Side-chain replacements in a minibinder for RNA-binding protein 43

The target is RNA-binding protein 43 isoform X2, from Hylobatidae.

Target sequence: MASVLNVKESKAPERTVVVAGLPVDLFSDQLLAILVKSHFQDIKNEGGDVEDVIYPTRTKGVAYVIFKEKKVAENVIRQKKHWLARKARHAELTVSHFSDKIFISVNAILDLSVFGKEVILETLVKDLKKKIPSLSFSSLKPNGRISVEGSFLAFKRLKESLLIQEIIN

Starting binder sequence: RRRRYRVVLRKDEDGDITVTYYLDDGSPLFKLYLRITNPADDELFFRRLAAIFLPDDDDDDEVEFEVVFP

All structures and binding changes here are computed predictions, not measurements.

Step 1. What is the verdict on the binder replacements R1→D and F30→Y?

Prediction: Detrimental. The variant has no reliable pose, and the starting binder remains the working design. Binder R1 only grazes target I167, whereas F30, on the third strand, nestles among target F115, K159, L162 and L163. A hydroxyl may be unwelcome in this largely oily patch, though the charge reversal at position 1 could also contribute.

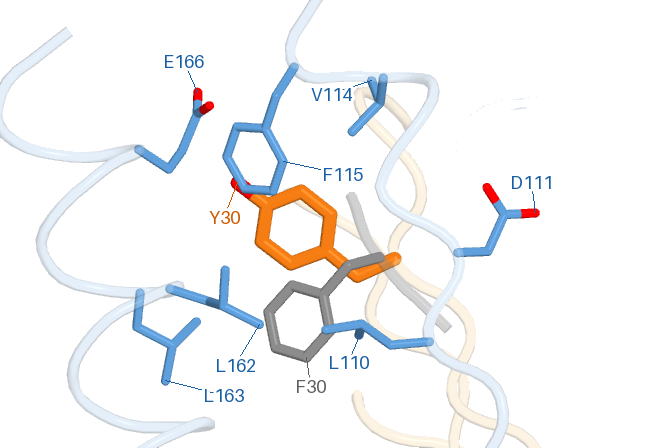
F30→Y laid onto the earlier pose near target F115, L162 and L163, with the old side chain gray, the new one orange and target residues blue. Throughout, dashed lines are the polar contacts of just the one model drawn; the text counts only contacts that most of the models share.

Step 2. True or false: compared with the working design, D42→E changes binding very little.

Prediction: True. Neither acid makes a lasting target contact from this spot in the binder's helix, so the extra length probably has little to act on. The replacement is not kept.

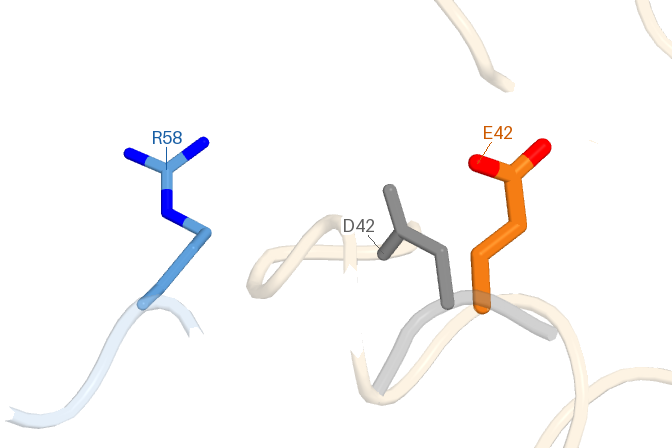
D42→E beside target R58.

Step 3. Could you say whether Y33→F with R35→I is favourable for binding?

Prediction: Neutral, and neither is kept. Binder F33 loses the tyrosine's hydrogen bond to target R145 but still lies against I109 and R145. Binder I35 adds side-chain contact with target N107. The backbone hydrogen bonds, from position 33 to target I109 and from 35 to N107, survive, which may explain the tolerance: strand pairing uses the main chain.

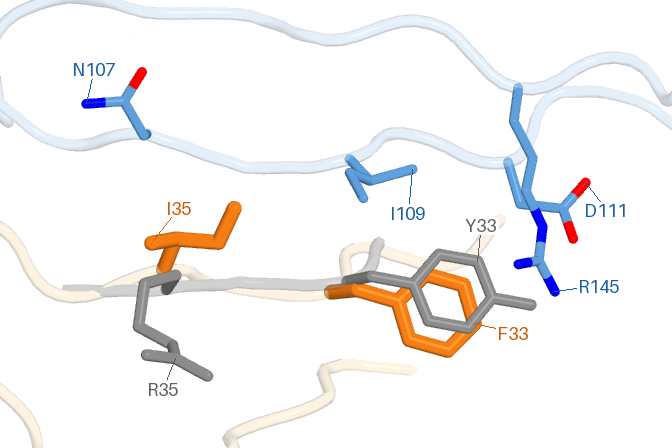
Y33→F and R35→I with target N107, I109 and R145.

Step 4. What is the verdict on D41→Y with D56→N?

Prediction: Neutral, so both are dropped. In a binder loop, Y41 leans against target R58, where aspartate had no stable partner. In another loop, uncharged N56 gives up the salt bridge to target K156. Gain and loss may cancel, or both may be minor.

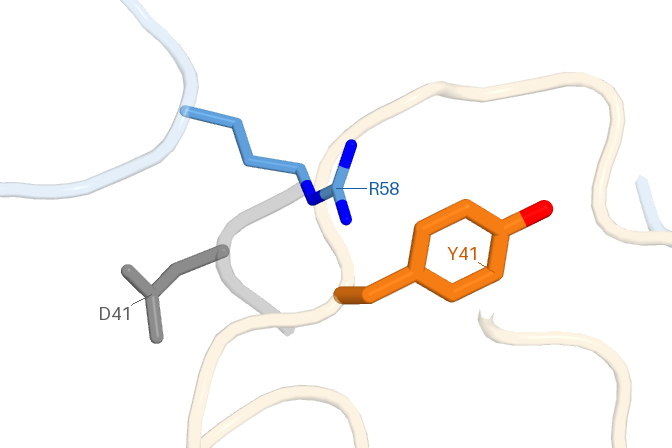
D41→Y near target R58, with the old binder laid onto the new pose.

Step 5. True or false: A40→E leaves binding much as it is in the working design.

Prediction: True. The binder's loop alanine only brushes target I102, and glutamate finds no regular partner, so there seems little to lose or gain. Alanine stays.

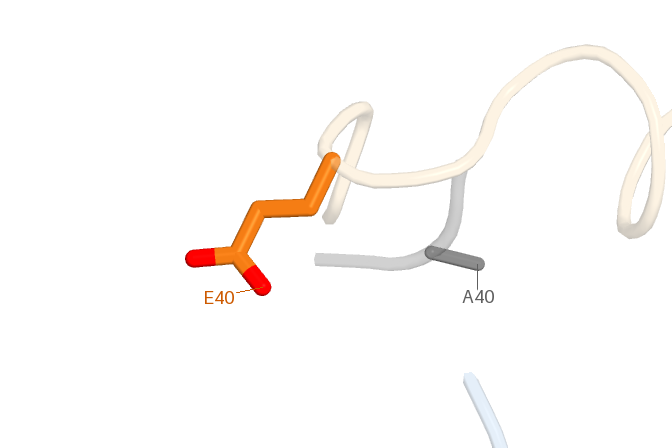
A40→E, with the old binder laid onto the new pose and no target residue close enough to draw.

Step 6. Would K31→R, N38→D and P55→E together favour binding?

Prediction: Neither favourable nor harmful, and none is retained. The pose shifts. Binder R31 keeps the backbone hydrogen bond to target D111 and adds a salt bridge to it, while D38 loses the asparagine's contact with target F103. Binder E55 pairs with target K156, where proline had no partner, but binder D56 loses its own bridge to that lysine, so this looks like an exchange.

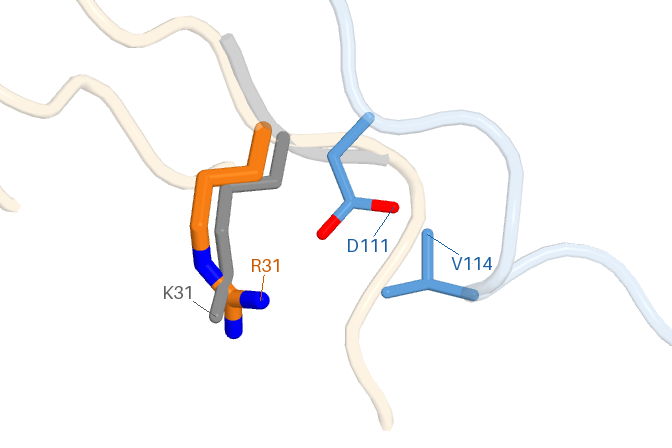
K31→R near target D111 and V114, with the old binder laid onto the new pose.

Step 7. What is the verdict on R1→K, Y33→M and L54→R?

Prediction: Neutral, leaving the working design unchanged. Binder M33 preserves the backbone pairing with target I109 and rests against I109 and R145, without the hydroxyl's hydrogen bond. As in step 3, that bond appears dispensable, and here so does the ring. Binder positions 1 and 54 have at most glancing contacts before and after.

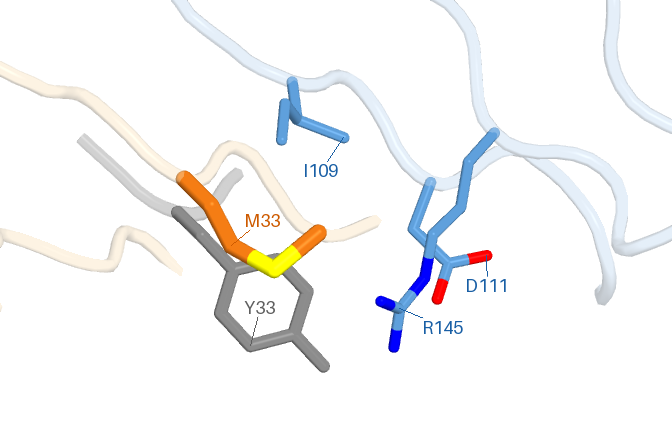
Y33→M with target I109, D111 and R145.

Step 8. True or false: L29→I with D41→S makes little difference to binding.

Prediction: True, and neither is adopted. On the binder's third strand, I29 keeps the leucine's contact with target E166 and also reaches F115. The small S41 settles against target T57 and Y64, which aspartate did not. These added contacts may be too peripheral to matter.

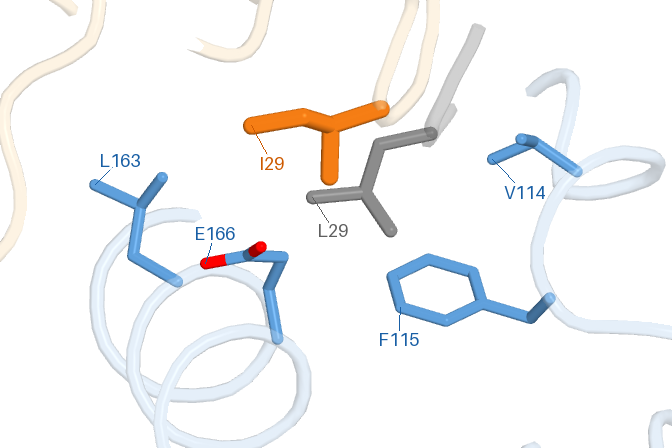
L29→I with target V114, F115, L163 and E166.

Step 9. Could you say whether L54→M favours binding?

Prediction: Neutral, so leucine remains. In the loop after the binder's helix, leucine skims target K159, while flexible methionine lies against target V7. Neighbouring binder F53 loses contact with target F155, perhaps offsetting any gain.

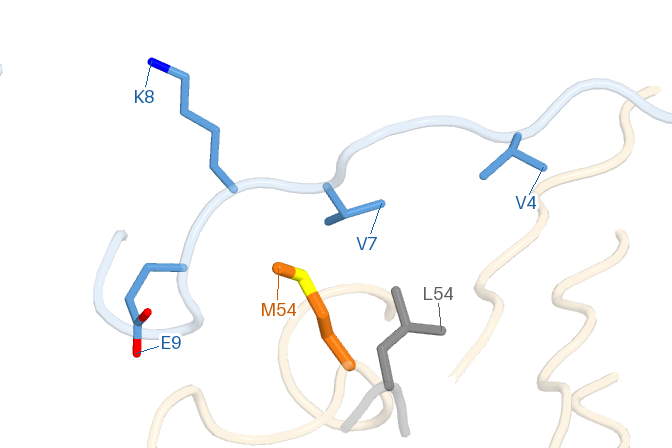
L54→M near target V4, V7, K8 and E9.

Step 10. What is the verdict on R1→E, P39→Q and A40→E?

Prediction: Neutral, and all are set aside. Binder E1 grazes target I167 as arginine did, and loop residues Q39 and E40 have no lasting target contact. An acid at position 1 is tolerated here, which points towards F30→Y as the likelier cause of the loss in step 1.

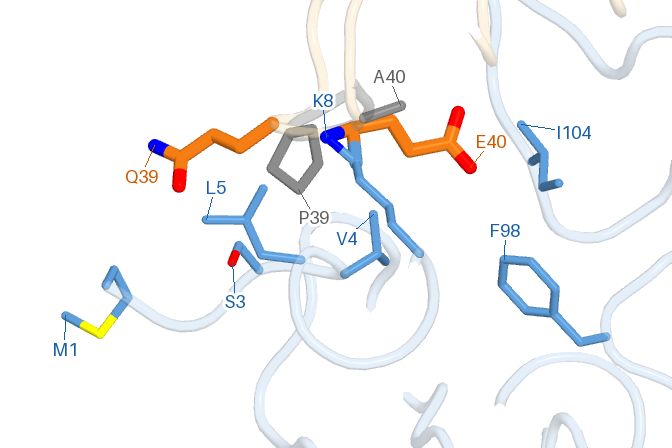
P39→Q and A40→E with target residues including F98 and I104, the old binder laid onto the new pose.

Step 11. True or false: Y21→F with R35→E hardly alters binding relative to the working design.

Prediction: True, and neither is kept. On the binder's second strand, F21 stays against target K159 but loses L163. Binder E35 holds the backbone hydrogen bond to target N107 and adds side-chain contact. Arginine, isoleucine and glutamate all support this bond, suggesting that position 35 cares little about charge.

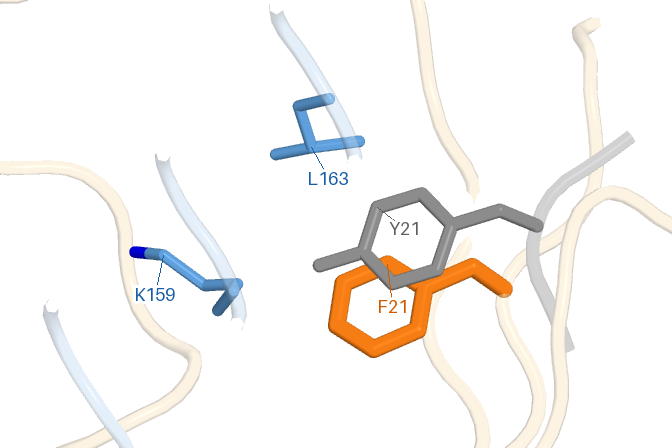
Y21→F with target K159 and L163.

Step 12. Would R48→Y with L54→I be a favourable change?

Prediction: Neither favourable nor harmful, so both are dropped. In the binder's helix, R48 forms a salt bridge with target D100 and lies against F152; tyrosine trades these for target P13 and F98. Binder I54 meets target S10 in place of a faint touch on K159. One set of contacts seems to substitute for another.

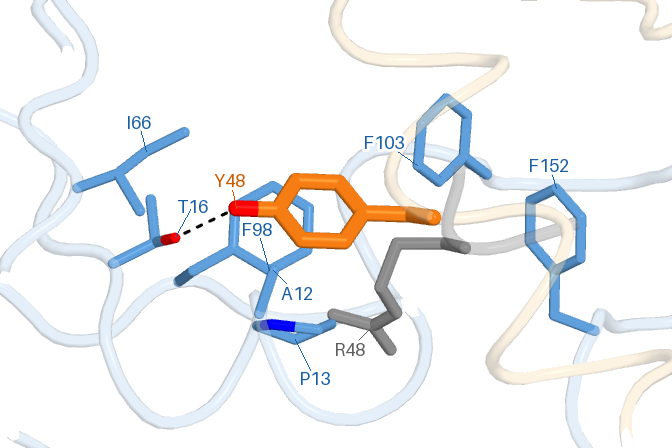
R48→Y among target P13, F98, F103 and F152.

Step 13. What is the verdict on L32→F, A51→E and F65→G?

Prediction: Beneficial, and this variant becomes the working design. The pose shifts. On the binder's third strand, L32 touches target L110, while the larger F32 also reaches F155 and L158, spanning from the target's strand to its helix. Binder E51 only brushes target S10, as alanine did V7, and G65 gives up the phenylalanine's contacts with target S3 and V4. Better filling of the hydrophobic space at position 32 is a plausible explanation, but no variant isolates it.

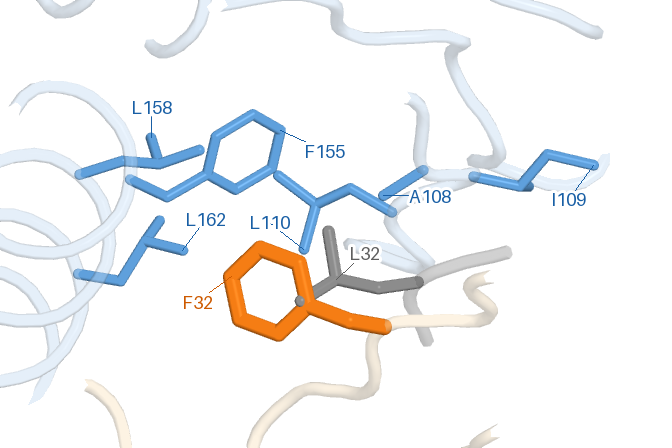
L32→F with target L110, F155, L158 and L162.

Step 14. True or false: compared with the working design, E66→Q changes binding very little.

Prediction: True, so glutamate stays. On the binder's fourth strand, glutamine touches target V4, where glutamate had no firm contact. This spot near the end of the target chain seems to offer little.

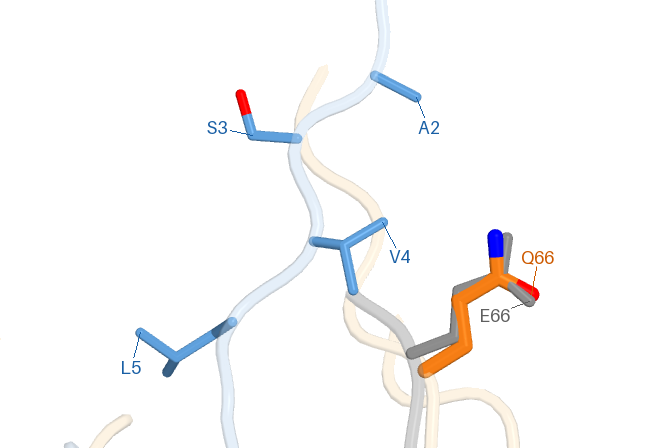
E66→Q near target S3, V4 and L5.

Step 15. Could you say whether F30→V, T37→Y and E43→L together favour binding?

Prediction: No, strongly unfavourable. No dependable pose emerges, and all are rejected. In the working design, binder F30 sits among target L110, F115, L162 and L163, whereas T37 only skims target I104 and S105, and E43 target I54. Valine may leave the pocket underfilled. Together with step 1, this suggests a site needing both bulk and a nonpolar tip, although position 30 never changes alone.

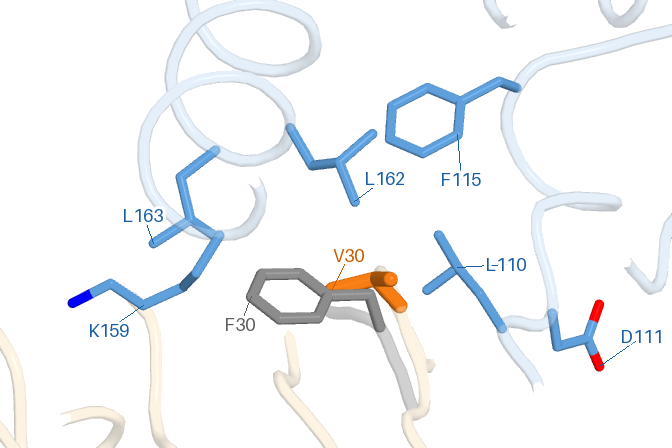
F30→V with target L110, F115, L162 and L163.

Step 16. What is the verdict on R48→K?

Prediction: Neutral, and arginine is retained. Binder R48 already lacks its salt bridge to target D100 in the working design. The pose shifts, but lysine lies against target F152 just as arginine does, presumably because both offer a long hydrocarbon stem.

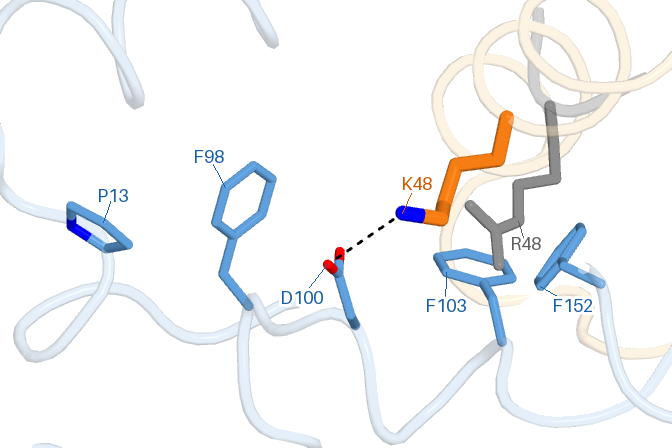
R48→K with target F98, D100 and F152.

Step 17. True or false: L34→F with I52→V has little effect on binding.

Prediction: False; binding improves, and both enter the working design. On the binder's third strand, F34 extends the leucine's contact with target A108 to V106 and F155. In the helix, the smaller V52 keeps target F152 and K156 and gains F155, though the backbone hydrogen bond to K159 is lost. A larger residue and a smaller one may fit together better around target F155, but their contributions cannot be separated.

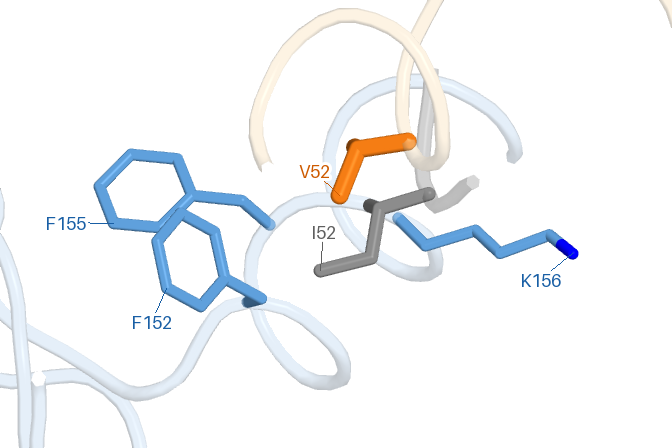
I52→V with target F152, F155 and K156.

Step 18. Would Y5→F be favourable for binding?

Prediction: Yes, favourable, and it is kept. On the binder's first strand, tyrosine contacts target L163, while phenylalanine also reaches E166 and I167. Losing the hydroxyl probably lets the ring settle more closely against this partly hydrophobic helix face. As the only replacement here, it can take the credit.

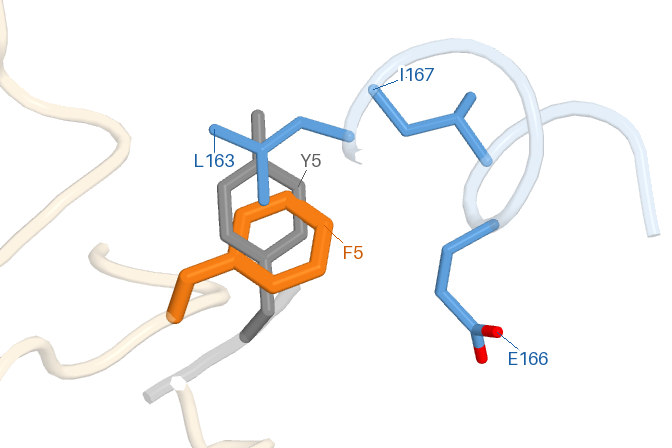
Y5→F with target L163, E166 and I167.

The best design overall carries Y5→F, L32→F, L34→F, A51→E, I52→V and F65→G. It has a confidently modelled interface and is predicted to bind far better than the starting binder.

Final binder sequence: RRRRFRVVLRKDEDGDITVTYYLDDGSPLFKFYFRITNPADDELFFRRLAEVFLPDDDDDDEVEGEVVFP

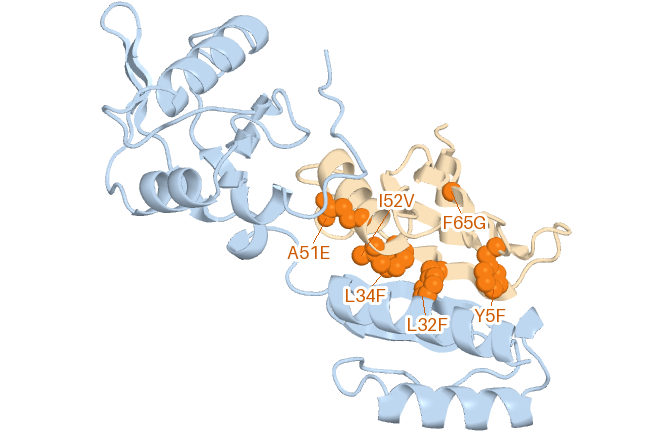
The final complex, with the target pale blue, the binder pale orange and side chains that differ from the start as orange spheres.

For this target, the predictions favour a binder strand that pairs through backbone hydrogen bonds at positions 31 and 33 with target D111 and I109. Those positions accept some variety in side chain, while the alternating positions 30, 32 and 34 appear to want large, nonpolar rings. Binder F30 sits by target F115, L162 and L163, F32 by L110, F155 and L158, and F34 by A108 and F155, though the evidence for each comes from combined replacements.

Around that strand, the predictions favour phenylalanine over tyrosine at binder position 5, against target L163 and I167. The binder's helix supplies further hydrophobic contact through L44, F45, L49 and a compact V52, covering target F98, F103, F152 and F155. The main thing to avoid appears to be a smaller or more polar residue at binder position 30. New salt bridges and extra contacts from the binder's loops bring no clear predicted gain in the variants tried.